Mutating a nanobody against an Aliarcobacter winged helix-turn-helix protein

The target is a winged helix-turn-helix domain-containing protein from Aliarcobacter.

Target sequence: MKSKRSKSQKAQIKEWLEDGLEIDFWKAVEYFKCRSLPQRVEELRKEGLKIKTKYEDGTRCATYYLEKEANAK

Starting nanobody, numbered sequentially along the chain: QVQLQESGGGLVQPGGSLRLSCAASGSTISNYIIGWYRQDPGKGRELVALISRRGSTYYAGSVKGRFTISRDNAKNTVYLEMSSLKPEDTAVYYCNAFIGAYDEDGGSFWGQGTQVTVSS

Computed backbone of the complex, before any changes:
């Protein structure tokens, strides 16, 4: 049983995105032990985060990031 | 426009400790997200630790609990304190500065790297 010491996976992913960082499946697993990134992204979108999706050429893995604005935050 | 210089690498025995420094010049380091990356021979660069502009820290699973990233704005320097070093940590370590969602474009700057070798 894992001791809970910090923010949930959703909260950690939210903070990552708000810091201007991009996240894909591999980063979610490595940094947050999260294997359900699309579900966390969907939850965050429902909370109002403007999360964009992109795919890099030669990969089928979605990358998520917040929409950038000059004064968005 | 920011220049980064890594230092503090070297040869250390398993279980040992090192502190890497990433000194910035030409710009204020707190304007950037700072990451430490490492590169094994024959592989791409692998993110080890990040510190955001707000000071939030993130660690790769293989180093969590052993490595600590920190920032000293007065010295315009980011540190990577490494403890309980293992042979698997042997790599060239690079410091990288970037701004975030457009890190493919402006604001992505690399240092020249510092070698860390963990061997008895």
């Amino acid at each position: 049983m894992k001791s809970k010491r910090s923010k949930s996976q959703k909260a950690q992913i939210k903070e990552w995105l708000e810091d201007g960082l991009e996240i894909d499946f591999w980063k979610a697993v490595e940094y947050f032990k999260c294997r359900s990134l699309p579900q966390r992204v969907e939850e965050l979108r429902k909370e109002g985060l403007k999360i964009k999706t992109k795919y890099e050429d030669g990969t089928r893995c979605a990358t998520y990031y917040l929409e950038k604005e000059a004064n968005a935050k | 426009q920011v220049q980064l210089q890594e230092s503090g690498g070297g040869l250390v025995q398993p279980g040992g400790s090192l502190r890497l420094s990433c000194a910035a010049s030409g710009s204020t380091i707190s304007n950037y997200i700072i990451g430490w990356y490492r590169q094994d021979p024959g592989k791409g660069r692998e993110l080890v630790a990040l510190i955001s502009r707000r000071g939030s820290t993130y660690y790769a699973g293989s180093v969590k609990g052993r490595f600590t990233i920190s920032r000293d704005n007065a010295k315009n320097t980011v540190y990577l304190e490494m403890s309980s070093l293992k042979p698997e940590d042997t790599a060239v370590y690079y410091c990288n500065a970037f701004i975030g969602a457009y890190d493919e474009d402006g604001g992505s700057f690399w240092g020249q790297g510092t070698q860390v070798t963990v061997s008895s």

All structures and binding effects described here are computed, and none has been tested by experiment.

1. Arg54→His, in the nanobody's CDR2, is predicted to be damaging relative to the starting design. Arginine forms a salt bridge with target Asp19, whereas the variant cannot be placed reliably on the target. Histidine is shorter and mostly uncharged, so it probably cannot sustain that pairing. The starting design remains the running best.

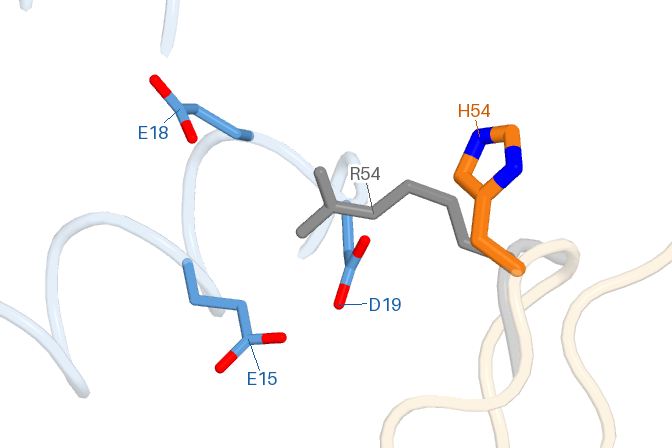
Arg54→His near target Glu15, Glu18 and Asp19, with the old side chain gray, the new one orange and target residues blue. These views use one predicted model apiece and draw its polar contacts as dashes; only those that persist from model to model count as bonds in the text.

2. Predicted affinity is lower with Tyr58→Ala/Ala101→Lys. In CDR2, Tyr58 rests against target Trp16, Leu21 and Phe32 and hydrogen-bonds to Asp19, while Ala101 in CDR3 shares a backbone hydrogen bond with target Gly20. The variant has no dependable binding mode. Removing the ring from that hydrophobic patch is a plausible cause, though the lysine may contribute.

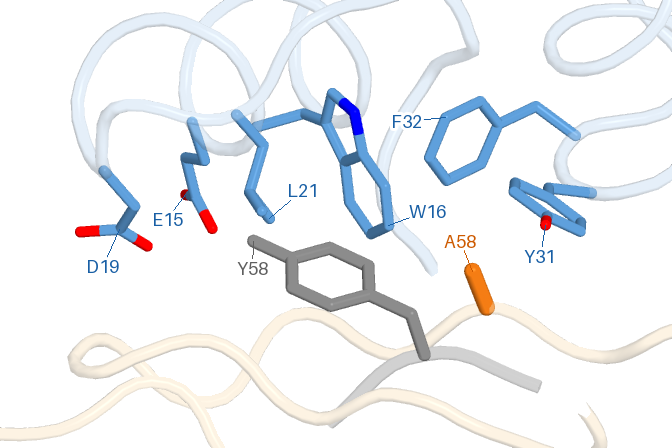
Tyr58→Ala beside target Trp16, Asp19, Leu21 and Phe32.

3. With Ser56→Asn in CDR2, the modelled interface improves greatly. Serine hydrogen-bonds to target Glu15; asparagine instead lies against Glu15 and Asp19 and hydrogen-bonds to the latter. Binder Tyr58 also gains contact with target Tyr31. The longer, neutral amide seems to fill this acidic site better while still offering a hydrogen-bond donor. This variant becomes the running best.

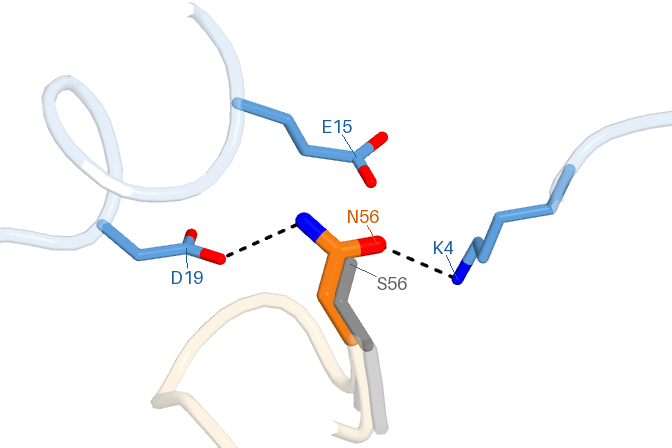
Ser56→Asn with target Lys4, Glu15 and Asp19.

4. Ala101→Tyr/Tyr102→Thr underperforms the running best in silico. Binder position 101 keeps its backbone bond to target Gly20 and its contact with Glu22, and threonine meets target Lys68 as tyrosine does. Elsewhere, binder Leu50 loses touch with target Trp16. These small differences do not clearly explain the result, and neither mutation is kept.

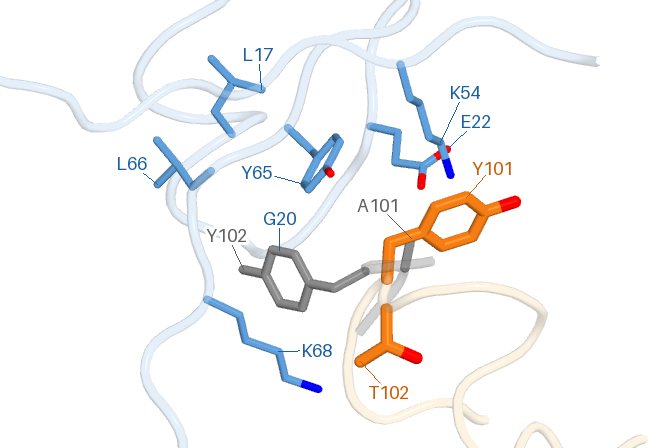
Ala101→Tyr/Tyr102→Thr near target Gly20, Glu22 and Lys68.

5. Asp103→Tyr/Glu104→Asp is predicted to be tolerated, leaving binding about the same. Neither CDR3 position makes a lasting contact with the target before or after, which may be why even exchanging a charge for an aromatic ring matters little. The running best is unchanged.

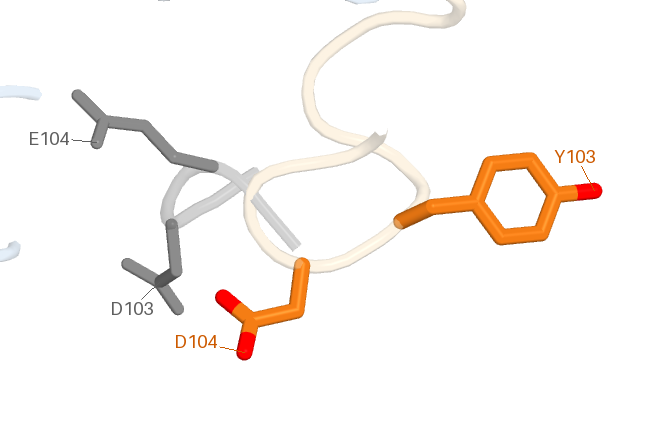
Asp103→Tyr/Glu104→Asp, with no target residue near enough to draw.

6. The predicted effect of Tyr58→Lys/Tyr59→Ile is strongly negative. In the running best, Tyr58 nestles among target Trp16, Leu21, Tyr31 and Phe32, hydrogen-bonding to Asp19 and the backbone of Glu15 and Trp16. Binder Tyr59 only grazes target Tyr31. No convincing complex emerges, probably because a flexible, charged lysine suits the aromatic patch poorly, although the mutations are not tested separately.

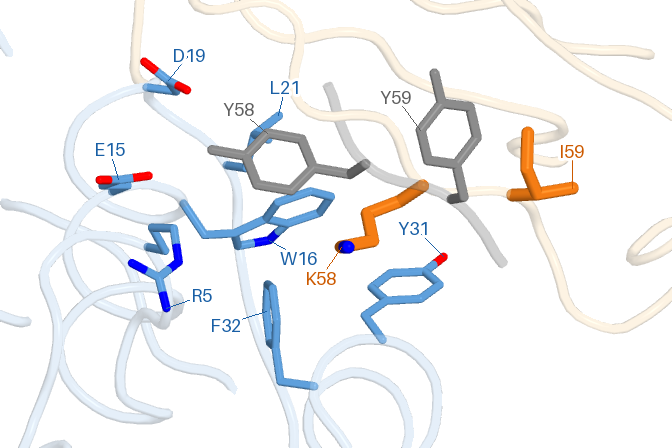
Tyr58→Lys/Tyr59→Ile beside target Trp16, Asp19, Leu21, Tyr31 and Phe32.

7. Leu50→Arg/Arg54→Gln gives much lower predicted affinity. Leu50, in CDR2, contacts target Trp16 and Leu21. Binder Arg54 here forms salt bridges with target Glu18 and Asp19 and hydrogen-bonds to the Glu15 backbone. The variant's placement is uncertain, but it adds charge at a hydrophobic site and removes it from an acidic one, and either could be costly.

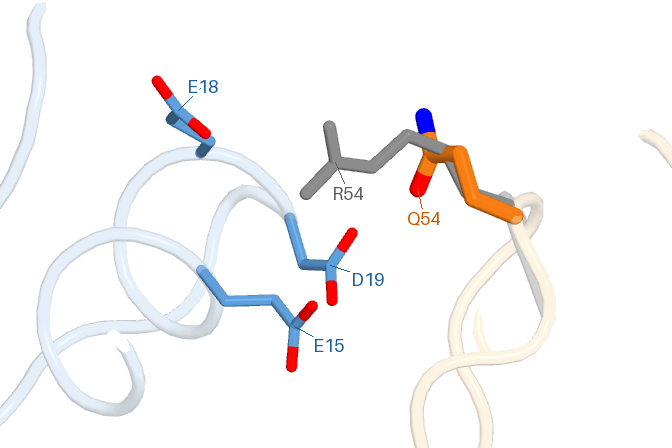
Arg54→Gln near target Glu15, Glu18 and Asp19.

8. Under Arg54→Ser/Tyr58→Ser, the modelled interface deteriorates sharply. Both original side chains engage target Asp19, and the tyrosine also covers the patch around target Trp16 and Leu21. With serines, no trustworthy bound arrangement is found. A small hydroxyl side chain probably lacks the reach, charge and surface needed here.

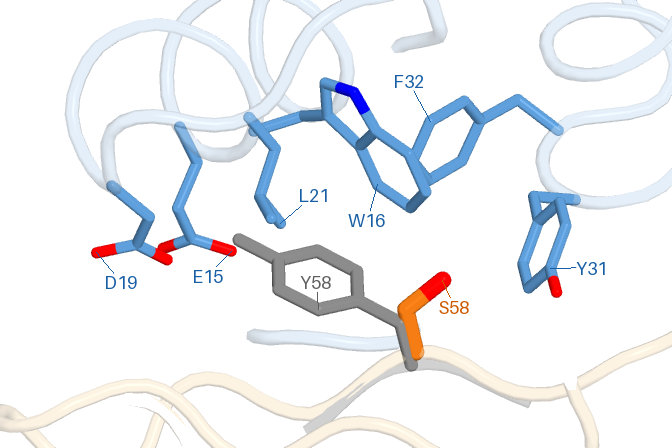
Tyr58→Ser with target Trp16, Asp19, Leu21 and Tyr31.

9. Leu50→Val/Asp103→Tyr is predicted to be advantageous. Valine keeps contact with target Leu21 but gives up Trp16, while binder position 103 remains unengaged. The framework makes new contacts: Ala60 meets target Tyr31, and Gly61 and Ser62 use their backbones to hydrogen-bond with target Glu30. In exchange, binder Arg54 loses its salt bridge to target Glu18, and Tyr58 its bond to the target Trp16 backbone. The smaller valine may let the nanobody settle differently, though its effect is not isolated. Both mutations join Asn56 in the running best.

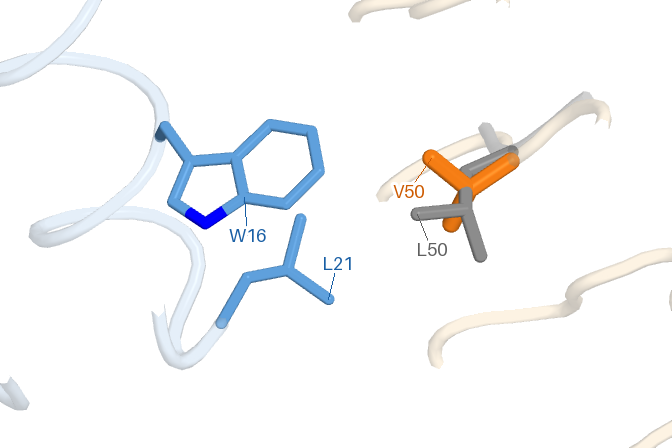
Leu50→Val beside target Trp16 and Leu21.

10. Tyr58→Leu/Tyr102→Phe underperforms by a wide margin in silico. Binder Tyr58 combines ring packing with hydrogen bonds to target Asp19 and the Glu15 backbone, while binder Tyr102 lies along target Leu66, Glu67 and Lys68. The variant cannot be positioned with confidence. Leucine has neither ring nor hydroxyl, suggesting that hydrophobicity alone is insufficient at 58, though phenylalanine may share the blame.

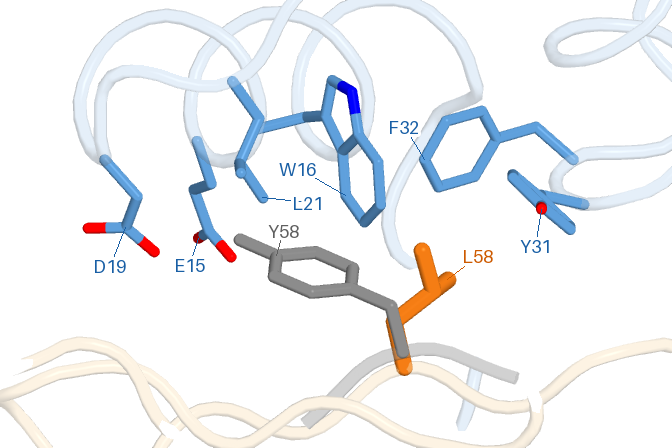
Tyr58→Leu near target Glu15, Trp16, Asp19 and Phe32.

11. For Val50→Leu/Ala101→Tyr, the predicted effect is negative. Leucine regains target Trp16. Tyrosine keeps alanine's contact with target Tyr65, adds Glu22, and hydrogen-bonds to target Lys54 and the Gly20 backbone. Binder Arg54 also recovers its salt bridge to target Glu18. However, binder Ile33 parts from target Gly20, and framework Leu47 loses its backbone bond to target Tyr31. These losses may outweigh the gains: added contacts need not improve a design.

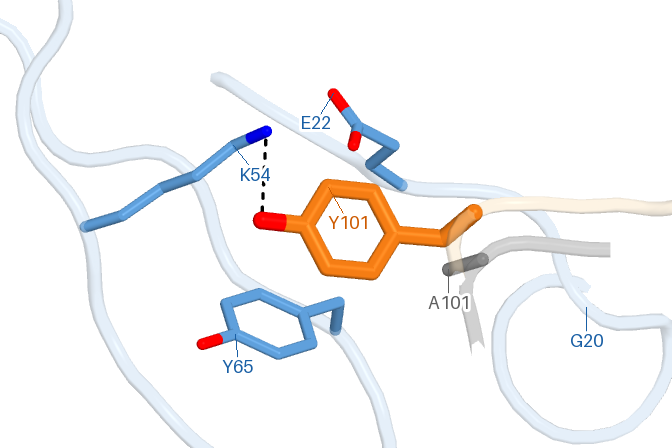
Ala101→Tyr with target Gly20, Glu22, Lys54 and Tyr65.

12. Ile33→Leu/Tyr58→Trp is predicted to be severely damaging. Ile33, in CDR1, sits against target Gly20 and Leu21, and binder Tyr58 links the target's hydrophobic patch to Asp19. The variant yields no reliable complex. Tryptophan is aromatic but bulkier and lacks the hydroxyl, so it may fit poorly; altered branching at 33 could also matter.

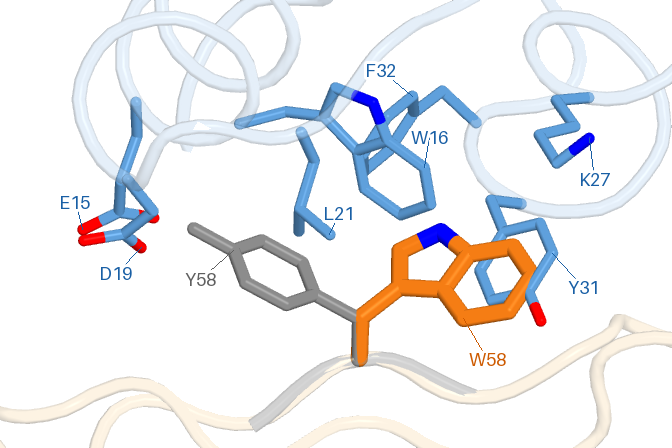
Tyr58→Trp beside target Trp16, Asp19, Leu21, Tyr31 and Phe32.

13. Predicted affinity is higher with Ala101→Tyr/Tyr102→Ser. Beforehand, alanine touches target Tyr65, and binder Tyr102 covers target Leu66, Glu67 and Lys68. The new Tyr101 takes over that loop, lies against target Gly20 and hydrogen-bonds to the backbones of Glu18 and Gly20, while serine has no persistent partner. Tyr101 also appears in variants 4 and 11, so any benefit seems to depend on context, perhaps a small neighbour at 102, valine at 50, or both. The pair enters the running best.

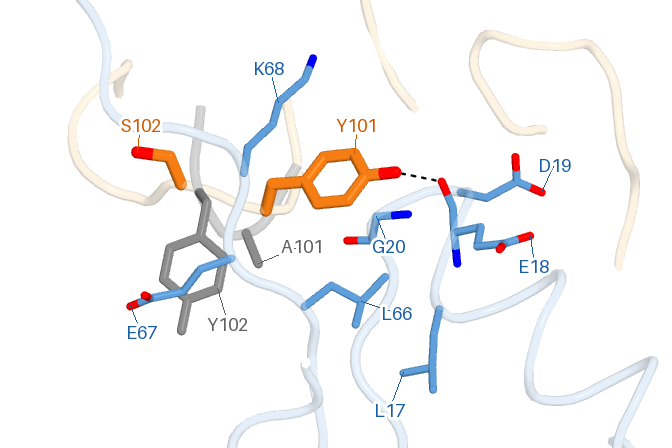
Ala101→Tyr/Tyr102→Ser near target Glu18, Gly20, Leu66, Glu67 and Lys68.

14. The modelled interface deteriorates with Val50→Leu/Glu104→Asp. Leucine reaches target Trp16 as well as Leu21, and the previously unengaged binder position 104 forms a salt bridge with target Lys68. An unfavourable approach of binder Glu46 to target Glu30 also disappears. Yet binder Leu47 again loses its bond to target Tyr31, and Tyr58 its packing against target Glu15. The larger residue at 50 may disturb how the nanobody sits.

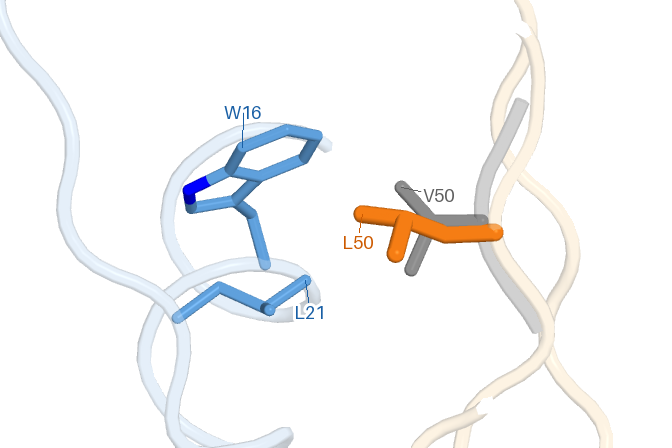
Val50→Leu with target Trp16 and Leu21.

15. Gly100→Ala, in CDR3, has a strongly negative predicted effect. Either residue only brushes target Gly20, but the nanobody shifts on the target and its Leu47 no longer rests against target Tyr31. Direct contacts at 100 do not explain so large a change. Glycine may allow a backbone shape or close approach that even a methyl group prevents.

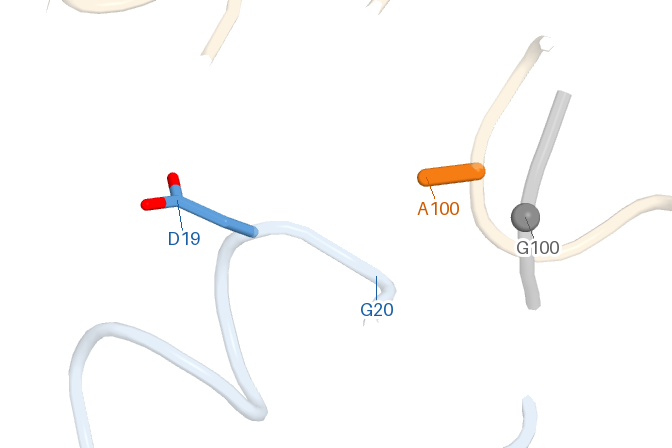
Gly100→Ala beside target Asp19 and Gly20.

16. In silico, Gly100→Pro/Glu104→Asp underperforms the running best. Proline loses glycine's faint contact with target Gly20, position 104 stays unengaged, and binder Phe98 separates from target Leu21. Proline restricts the backbone, so it may reshape CDR3 and displace the nearby phenylalanine.

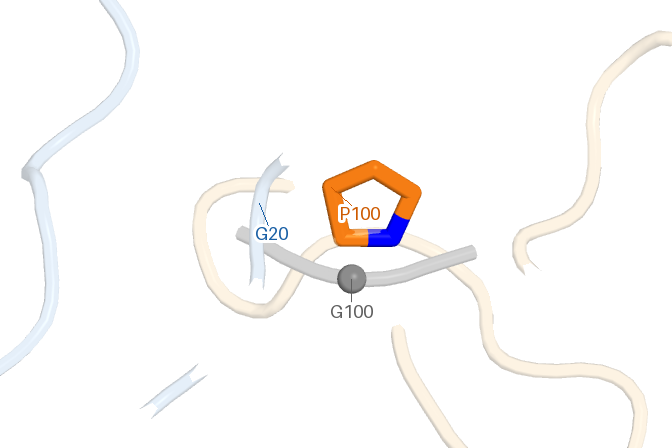
Gly100→Pro near target Gly20.

17. Val50→Leu/Gly100→Pro leaves predicted affinity far lower. Leucine adds target Trp16, proline now presses against target Gly20, and binder Arg54 gains a bond to the target Glu15 backbone. Meanwhile, binder Tyr58 loses its packing with target Glu15, and target Glu30 loses its contact with framework Ala60 and its backbone pairing with Gly61. Extra bulk seems to win local contacts at the expense of the wider fit.

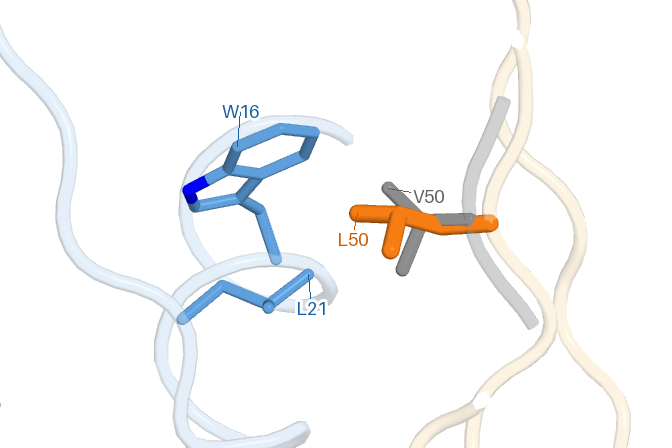
Val50→Leu next to target Trp16 and Leu21.

18. Val50→Ile/Arg54→Ile is predicted to be damaging. Like leucine, isoleucine at 50 touches target Trp16 as well as Leu21. At 54, it replaces the salt bridge to target Asp19 with a glancing contact. Losing the charge pair is a likely cause, consistent with variant 1, though added bulk at 50 may contribute. The running best stands.

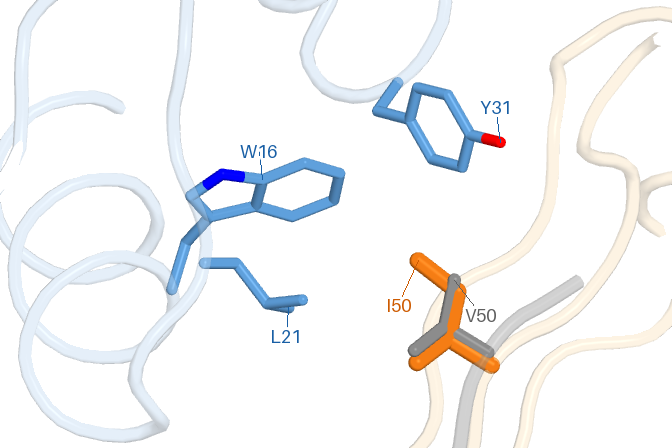
Val50→Ile with target Trp16, Leu21 and Tyr31.

The best design overall is variant 13, which carries Leu50→Val/Ser56→Asn/Ala101→Tyr/Tyr102→Ser/Asp103→Tyr. It far outperforms the starting nanobody in silico, although confidence in its modelled interface is only moderate.

Final sequence: QVQLQESGGGLVQPGGSLRLSCAASGSTISNYIIGWYRQDPGKGRELVAVISRRGNTYYAGSVKGRFTISRDNAKNTVYLEMSSLKPEDTAVYYCNAFIGYSYEDGGSFWGQGTQVTVSS

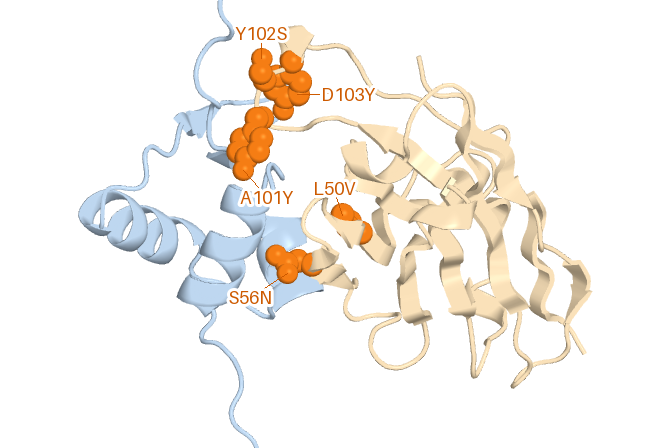
The whole final complex, with the target pale blue, the binder pale orange and side chains that differ from the start as orange spheres.

The predictions favor a binder that surrounds target Asp19 with polar partners and covers the nearby hydrophobic patch. CDR2 does much of this, with hydrogen bonds from Ser52 and Asn56, a long positive side chain at 54, and tyrosine at 58, which bonds to target Asp19 while lying against Trp16, Leu21, Tyr31 and Phe32. The binder's hydrophobic Ile33, compact Val50 and aromatic Phe98 gather around target Leu21.

In CDR3, the models prefer glycine at 100 and tyrosine at 101 paired with serine at 102, which lets the tyrosine reach target Gly20 and the Leu66 to Lys68 loop. Framework Leu47 and residues 60 to 62 hold target Tyr31 and Glu30, largely through backbone hydrogen bonds.

The predictions argue against replacing binder Tyr58 or Gly100, removing the charge at 54, or putting a larger or charged residue at 50, although the evidence for 50 and 58 comes entirely from paired mutations. They also disfavor new local contacts that come at the cost of the framework's hold on the target.